# A minibinder against an ester cyclase from Halobacteria

Target ester cyclase: MSEDSSAEQKELVRELYQTLYEKQSFDVVPEFYASGATRHGGLQGSIEGREALQGYLQGALGGFSDIEITELHCLVEDDIVAYDFEMAMTHSGEMLGIPATGNRFEITNAALFRINDGYVVDEWPRTDMLGLMEGIGAVELPF

Starting binder: RRRRDDDDDDRRRRRRRDDDEDDEELIRLYKKLKRYRKEFKKIRKRLFADPKWDREEIIEKMNKLQQLQDTAMIQFLAVYFRKRRRRDDDDD

In silico complex, binder last:
């Protein structure tokens, strides 16, 4: 694995978040994901296939605006990229059945990506779902 | 002092019991979700503190933790919206 290959893999993941999350340009999902790519886990279970992934991202991110990604760590080992980041966003549309609150909040996430020939073939996200619920106002506890 | 129909009093008691059970479940699930967030922080520290990590071990742990979190989150949301619907019906 050359340094050029590792740098290219890191840049692919950085461009992925900039384009799909910050810009929400979901029509270019094929530039990042292989046709049979799998996103493992999530509230809806694993997402198999590039078309399903595009629909998932549109639904999952569509209730947020002004998304800002701040990289914390980006590591490469062979064909795996580990990406650790902060995600700031505004709750500007319906999410998980909760109407928009206008809240601005930040969560800390991570993900692992397996990359083959310049395309993501597997994604293992780790989303701070409790932080997300707190940010959209879904946590009303009887304390 | 207000008089009440016995049927109305029974409905109020049943609803209060349902609310108490839902409150207990929400607290339990919230504690679970906090525990999972703490475990995620441990995985992150290990992953990014050691550049020679076991990829398959980390992927397996992230998958398992994500599944546990997702299950608890689905349950939490179900209880949360059940309580909210009950509150909204009372206001009408």
């Amino acid at each position: 694995m050359s340094e050029d290959s590792s740098a290219e893999q890191k840049e692919l993941v950085r461009e992925l978040y900039q384009t799909l999350y910050e810009k929400q340009s979901f029509d270019v999902v094929p530039e990042f994901y292989a046709s049979g790519a799998t996103r493992h886990g999530g509230l809806q279970g694993s997402i198999e296939g590039r078309e399903a992934l595009q629909g998932y991202l549109q639904g999952a991110l569509g209730g947020f605006s002004d998304i800002e990604i701040t990289e914390l760590h980006c590591l490469v080992e062979d064909d795996i990229v580990a990406y650790d980041f902060e995600m700031a966003m505004t709750h500007s549309g319906e999410m998980l059945g909760i109407p928009a609150t206008g809240n601005r909040f930040e969560i800390t996430n991570a993900a692992l990506f397996r990359i083959n020939d310049g395309y993501v073939v597997d994604e293992w996200p780790r989303t701070d779902m409790l932080g997300l619920m707190e940010g959209i106002g879904a946590v009303e506890l009887p304390f | 002092r207000r008089r009440r129909d016995d049927d109305d009093d029974d409905r109020r008691r049943r609803r209060r019991r349902d609310d108490d059970e839902d409150d207990e479940e929400l607290i339990r699930l919230y504690k679970k979700l906090k525990r999972y967030r703490k475990e995620f922080k441990k995985i992150r520290k290990r992953l990014f503190a050691d550049p020679k990590w076991d990829r398959e071990e980390i992927i397996e742990k992230m998958n398992k933790l994500q599944q546990l979190q997702d299950t608890a989150m689905i349950q939490f949301l179900a209880v949360y919206f059940r309580k909210r619907r009950r509150r909204d019906d009372d206001d009408d």

Every structure here is predicted, and every effect reflects a computed assessment of the modelled interface, not a measurement.

## Charged residues of the binder's first helix

The first mutant puts glycine in place of the binder's Arg44, which forms a salt bridge with Asp84 on a target strand. Predicted affinity decreases, so the starting design remains the baseline, the best design so far. Gly44 has no lasting contact with the target. The missing ion pair is the likely cause, although glycine may also loosen the helix.

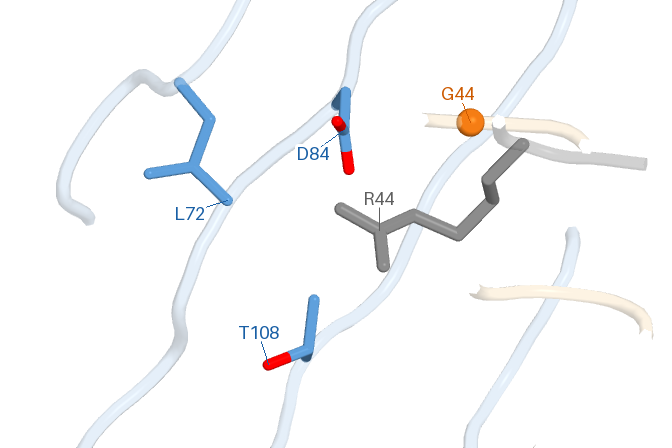
Glycine in place of Arg44 near target Leu72, Asp84 and Thr108, with the old side chain gray, the new residue orange and the target's residues blue. Each close-up shows one of several predicted models, with close polar atoms joined by dashes; the text follows the consensus of the predictions, so the two can differ.

Arginine in place of Ile27 is paired with glutamate in place of Arg37. Ile27 rests against target Phe143, while Arg37 bridges to target Asp128 and Glu134 and leans on Leu130. The mutant underperforms in silico and is dropped. Arg27 still reaches Phe143. Glu37 pairs with target Arg126 but brings a negative charge close to Asp128, and the binder's Gln69 loses a hydrogen bond to the target backbone. Charge reversal beside an acidic patch is a plausible cause, though neither mutation is tested alone.

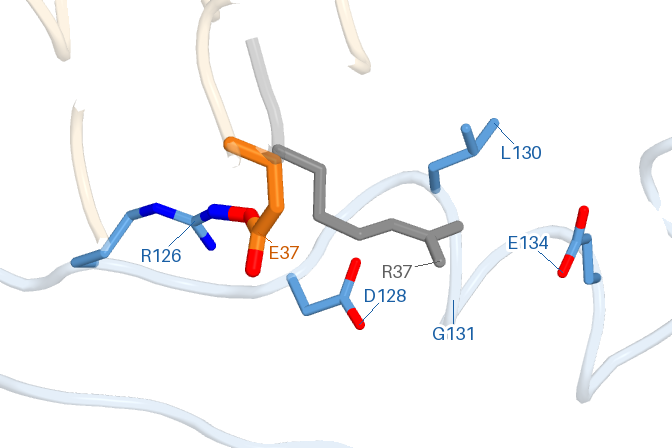
Glutamate in place of Arg37, with target Arg126, Asp128, Leu130 and Glu134.

## The target's strands and Arg126

In the binder's second helix, proline in place of Arg55 comes with phenylalanine in place of Met62. Arg55 forms a salt bridge with target Asp78 and touches Ile80, and Met62 lies against target Leu112. The pair is expected to enhance affinity and becomes the baseline. Pro55 meets target Glu77 and Ile80, while Phe62 spreads over Ala110, Leu112 and Arg126. The binder's Trp53 also gains target Leu75, Val76 and Ala82. Broader nonpolar coverage of the strands probably outweighs the lost salt bridge, but the credit cannot be divided.

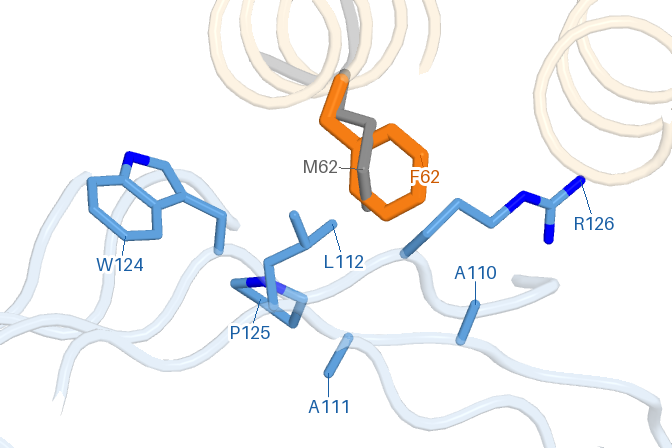
Phenylalanine in place of Met62, with target Ala110, Leu112, Trp124 and Arg126.

The next mutant has lysine in place of Arg44, the partner of target Asp84 and neighbor of Ala110, and threonine in place of Ile59, which touches target Ile80 and Trp124. It ranks about level with the baseline and is not kept. Lys44 preserves both the salt bridge and the Ala110 contact, and Thr59 sits against target Leu112 and Trp124. Unlike glycine, lysine appears able to do arginine's job at position 44.

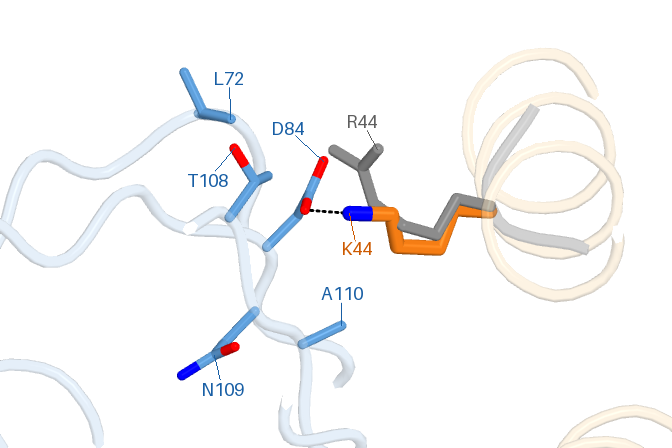
Lysine in place of Arg44, with target Asp84, Thr108 and Ala110.

Glycine in place of Arg1, which lies off the interface, accompanies valine in place of Pro55, which contacts target Glu77 and Ile80. Predicted affinity is essentially unchanged, and the baseline stands. Gly1 stays clear of the target and Val55 keeps proline's partners, although the binder's Trp53 slips from target Leu75 and Val76. A compact nonpolar side chain seems sufficient at position 55, even without proline's ring.

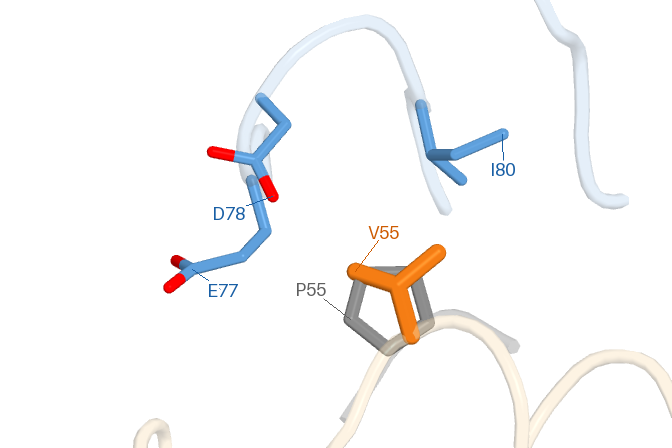
Valine in place of Pro55, with target Glu77, Asp78 and Ile80.

Isoleucine in place of Phe40 is combined with lysine in place of Ile59. Phe40 lies along target Arg126, and Ile59 against target Ile80 and Trp124. This mutant is predicted to impair binding severely and is discarded. Ile40 retains the Arg126 contact. Lys59 touches target Leu112 and Trp124 but carries its positive charge close to Arg114. Since uncharged threonine is tolerated here, repulsion is a reasonable suspect, though Ile40 may contribute.

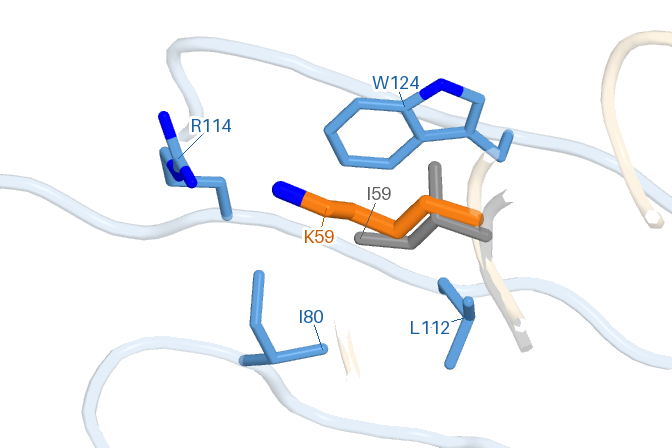
Lysine in place of Ile59, with target Ile80, Leu112, Arg114 and Trp124.

Lysine in place of Phe40 comes with glutamate in place of Gln66. Phe40 rests on target Arg126, and Gln66 only brushes target Pro125, Arg126 and Thr127. The mutant outperforms the baseline in silico, and both mutations are carried forward. Lys40 hydrogen-bonds to the backbone of target Thr127, and Glu66 settles against Arg126. That arginine also gains hydrogen bonds to the binder's Asn63 and the backbone of Ile59, while Phe62 leaves target Ala110. The pair may work by giving Arg126 more polar, complementary surroundings.

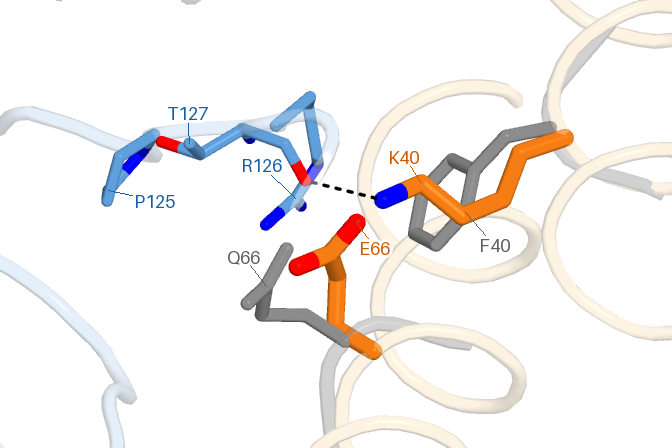
Glutamate in place of Gln66 and lysine in place of Phe40, with target Pro125, Arg126 and Thr127.

Another mutant has glutamate in place of Pro55, beside target Glu77 and Ile80, and phenylalanine in place of Tyr80, which contacts target Ile98, Ala138 and Glu140. Predicted affinity decreases sharply, and neither mutation is retained. Glu55 still touches Ile80 but approaches the like charges of target Asp78 and Asp79, and the binder's Trp53 loses target Leu75, Val76 and Ala82. Phe80 keeps only Ala138. Repulsion may displace the tryptophan's loop, but removing the tyrosine hydroxyl could also matter.

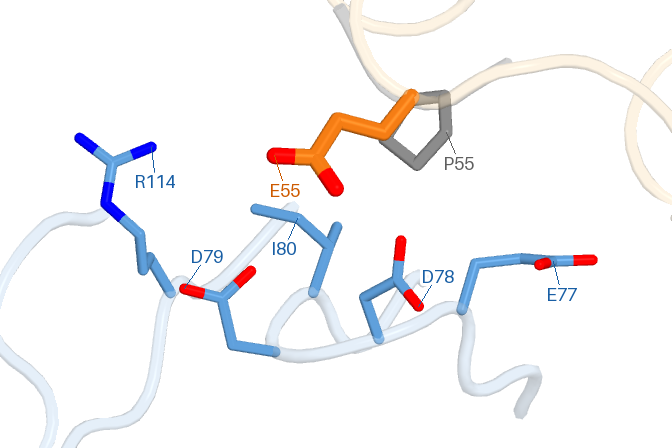
Glutamate in place of Pro55, with target Glu77, Asp78, Asp79 and Ile80.

## The interface rim and the target's Leu130 and Met133

Lysine in place of Asp18 reverses a charge early in the binder's first helix, out of the target's reach. No appreciable effect on binding is predicted, and the baseline is unchanged. Lys18 is equally remote, which probably explains why its charge matters so little.

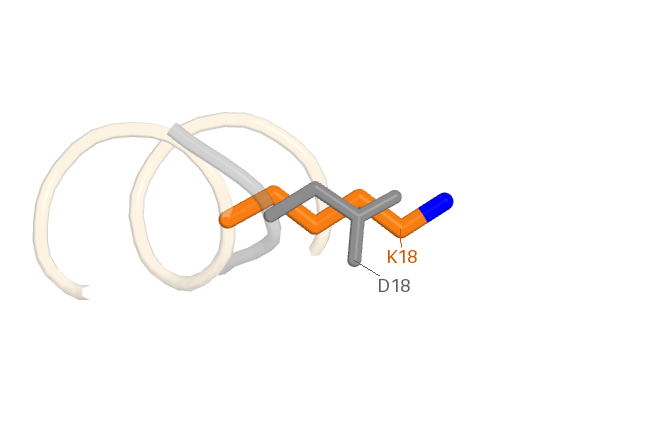
Lysine in place of Asp18, with no target residue near enough to be drawn.

Isoleucine in place of Leu26 alters a binder side chain that just grazes target Glu140 and Leu141. The mutant performs much like the baseline in silico and is set aside. Ile26 skims the same residues and Pro142. So loose a contact apparently does not distinguish between the two isomers.

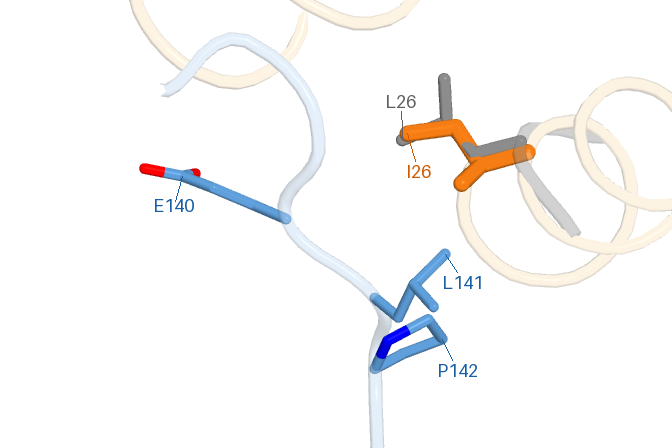
Isoleucine in place of Leu26, with target Glu140, Leu141 and Pro142.

Isoleucine in place of Leu33 is joined by tyrosine in place of Met73. Leu33 sits against target Leu130 and Met133, and Met73 against target Leu43, Met129 and Met133. The mutant ranks far worse and is dropped. The complex can no longer be modelled reliably, so its contacts offer no explanation. Branching near the backbone at position 33, or a bulky ring at 73, might disturb the fit around Met133.

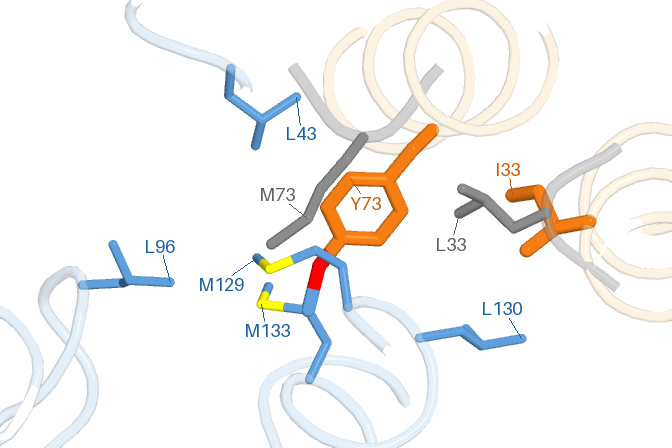
Tyrosine in place of Met73 and isoleucine in place of Leu33, with target Leu43, Met129, Leu130 and Met133.

Phenylalanine in place of Leu77 changes a residue of the binder's second helix that makes only glancing contact with target Leu96. This mutation is predicted to improve binding and enters the baseline. Phe77 engages target Leu96, Met133 and Ala138. The binder's Phe76 gains target Ala138 and its Tyr30 gains Phe143, while contacts with target Pro142 are lost. The larger ring probably fills a hydrophobic space that leucine leaves partly empty.

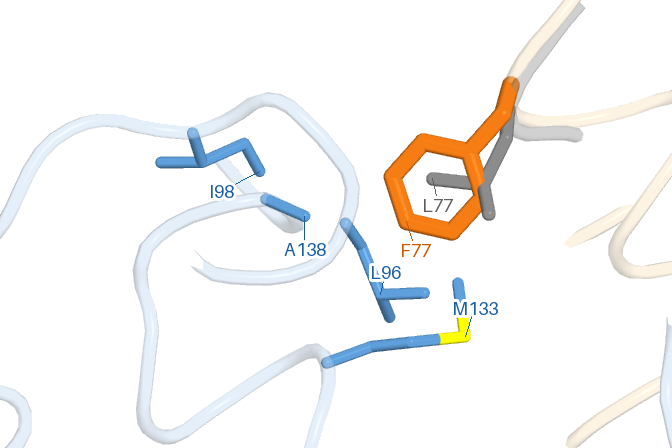
Phenylalanine in place of Leu77, with target Leu96, Ile98, Met133 and Ala138.

Tyrosine in place of Leu33 puts a ring where the binder meets target Leu130 and Met133. The mutation is expected to reduce affinity greatly and is not kept. Again the modelled arrangement is too uncertain for its contacts to be read. This time position 33 alone is responsible. Together with the Ile33 mutant, the result suggests a site that is particular about leucine's shape.

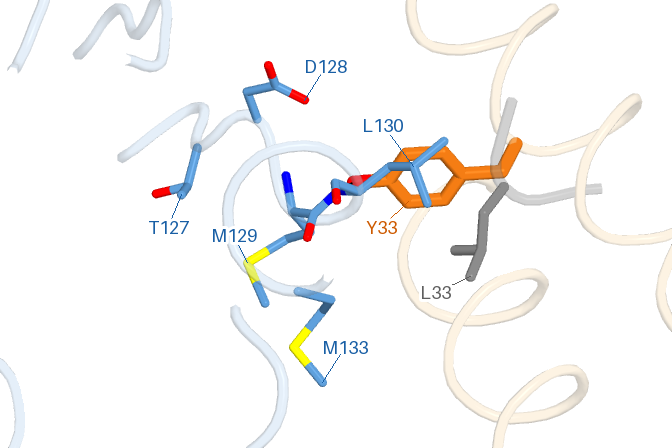
Tyrosine in place of Leu33, with target Asp128, Met129, Leu130 and Met133.

## Outlying positions and the strand contact at Ala82

Glutamate in place of Lys41 and phenylalanine in place of Lys83 change binder residues that have no persistent partner on the target. The mutant underperforms in silico, leaving the baseline as it is. Neither new side chain engages the target, and the contacts gained elsewhere do not explain the decline.

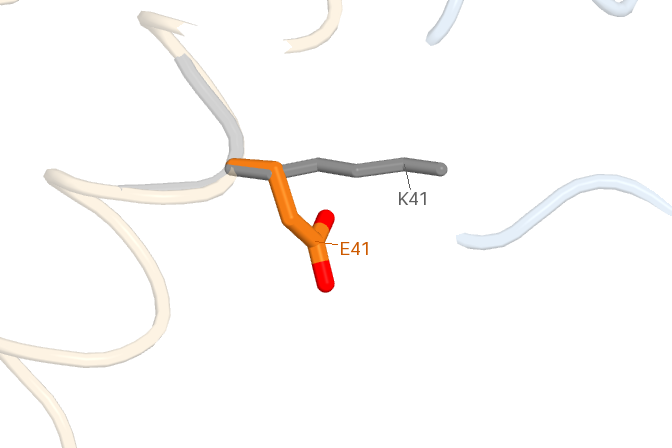
Glutamate in place of Lys41, with no target residue within drawing range.

Lysine in place of the remote Asp18 returns, now with valine in place of Leu47, which rests on target Ala82. Predicted affinity holds about steady, and neither mutation is adopted. Lys18 remains away from the interface, and the shorter Val47 only skims target Leu75 and Ala82. Leucine's closer contact therefore seems to contribute little.

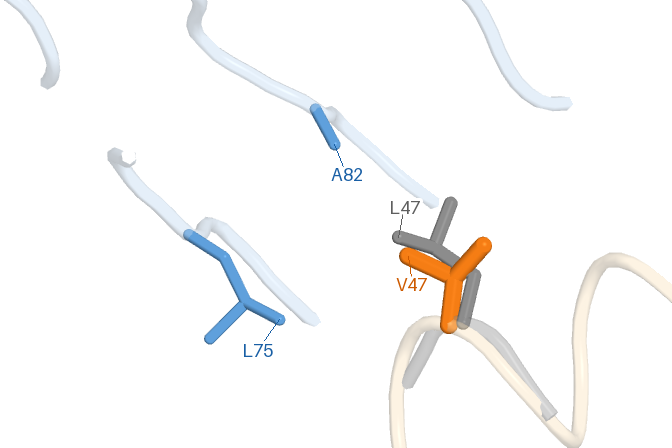
Valine in place of Leu47, with target Leu75 and Ala82.

## The target's 129–134 helix and neighboring loops

Histidine in place of Asn63 is paired with asparagine in place of Phe76. Asn63 hydrogen-bonds to target Arg126, and Phe76 covers target Met133 and Ala138. The combination is predicted to impair binding and is discarded. His63 makes only faint contact with Arg126. Asn76 still touches Met133 and hydrogen-bonds to the backbone of Ala138, and the binder's Arg87 gains a salt bridge with target Glu140. These polar gains apparently fail to make up for the lost Arg126 bond, the lost aromatic surface, or both.

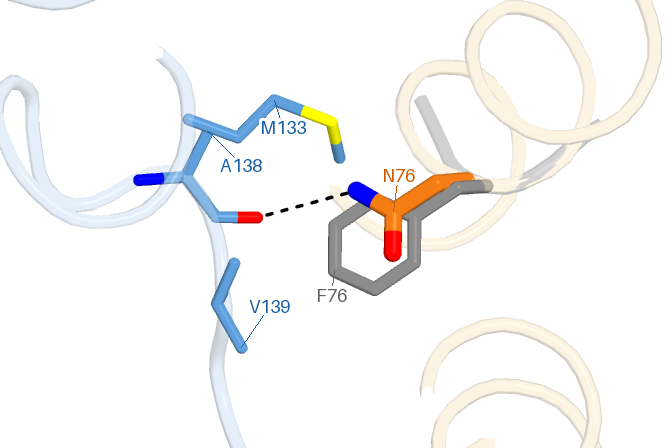
Asparagine in place of Phe76, with target Met133, Ala138 and Val139.

Tryptophan in place of Arg17, away from the target, accompanies alanine in place of Met73, which lies among target Leu43, Met129 and Met133. The mutant ranks about the same, and the baseline is retained. Trp17 finds no partner, and Ala73 scarcely reaches methionine's neighbors. Position 73 thus seems to tolerate a smaller residue despite its extensive contacts, while its tolerance for tyrosine remains unresolved.

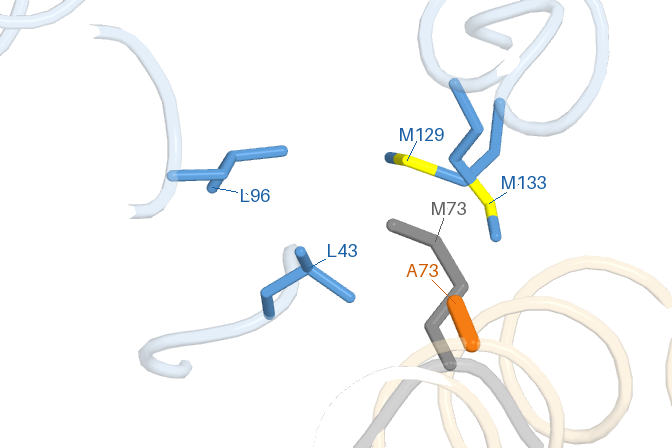
Alanine in place of Met73, with target Leu43, Leu96, Met129 and Met133.

Lysine in place of Arg37 comes with methionine in place of Arg44. Arg37 pairs with target Asp128 and Glu134, and Arg44 with target Asp84. Predicted affinity decreases, so both arginines stay. Lys37 keeps the Asp128 bridge and a contact with Leu130 but loses Glu134. Met44 touches Asp84 and Ala110 without forming an ion pair. Either loss could matter, and the second fits the glycine and lysine results at position 44.

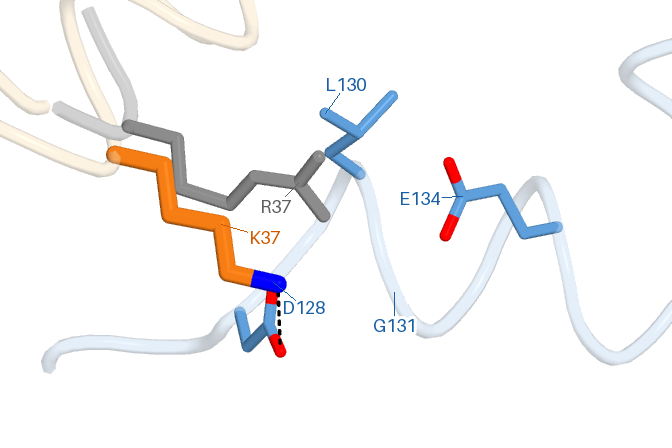
Lysine in place of Arg37, with target Asp128, Leu130 and Glu134.

Phenylalanine in place of Arg37, the partner of target Asp128 and Glu134, is combined with arginine in place of Asp70, which lies against target Gly42 and Leu43. The mutant ranks worse and is not kept. Phe37 touches Asp128 but cannot form salt bridges, and the binder's Leu33 loses target Leu130. Arg70 hydrogen-bonds to the backbone of target Gly42 and Leu43 and reaches Gln44, Gly45 and Met129. Losing Arg37 probably outweighs these gains, although Arg70 is never tested alone.

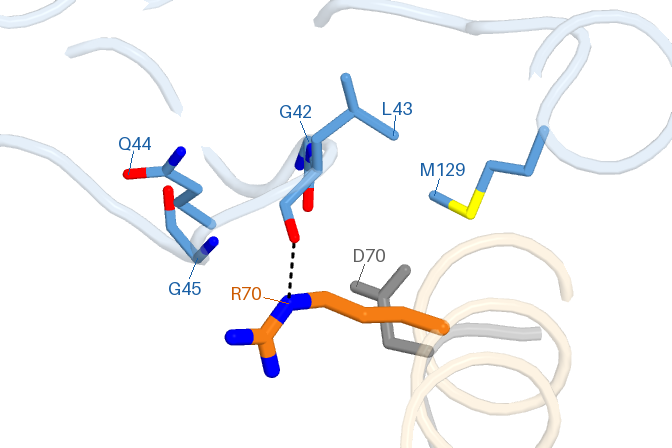
Arginine in place of Asp70, with target Gly42, Leu43, Gln44, Gly45 and Met129.

## What the target wants from a binder

The best design carries Lys40, Pro55, Phe62, Glu66 and Phe77. It ranks far better than the starting binder, and its interface is predicted with confidence.

Final binder: RRRRDDDDDDRRRRRRRDDDEDDEELIRLYKKLKRYRKEKKKIRKRLFADPKWDPEEIIEKFNKLEQLQDTAMIQFFAVYFRKRRRRDDDDD

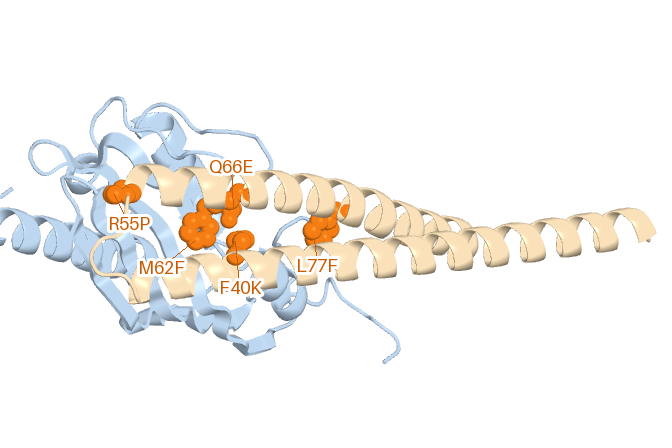
The whole final complex, with the target pale blue, the binder pale orange and the side chains that differ from the start as orange spheres.

The predictions favor hydrophobic coverage of two regions. Around target Leu130, Met133 and Ala138, they favor leucine at binder position 33 and phenylalanine at 77, supported by Tyr30, Phe76 and Tyr80. On the target's strands, they favor a compact nonpolar residue at 55 together with Phe62, alongside the untested Phe48 and Trp53.

Elsewhere they favor matched polar groups: arginine at binder position 37 for target Asp128 and Glu134, a positive side chain at 44 for Asp84, and Lys40, Asn63 and Glu66 around target Arg126 and Thr127. Much of this evidence comes from paired mutations, so individual contributions are uncertain.

Binder positions 18, 26, 47 and 73 appear to tolerate some change. The predictions argue against tyrosine at 33, against giving up the salt bridges at 37 and 44, and against placing like charges together, whether an acid at 37 or 55 or a lysine at 59.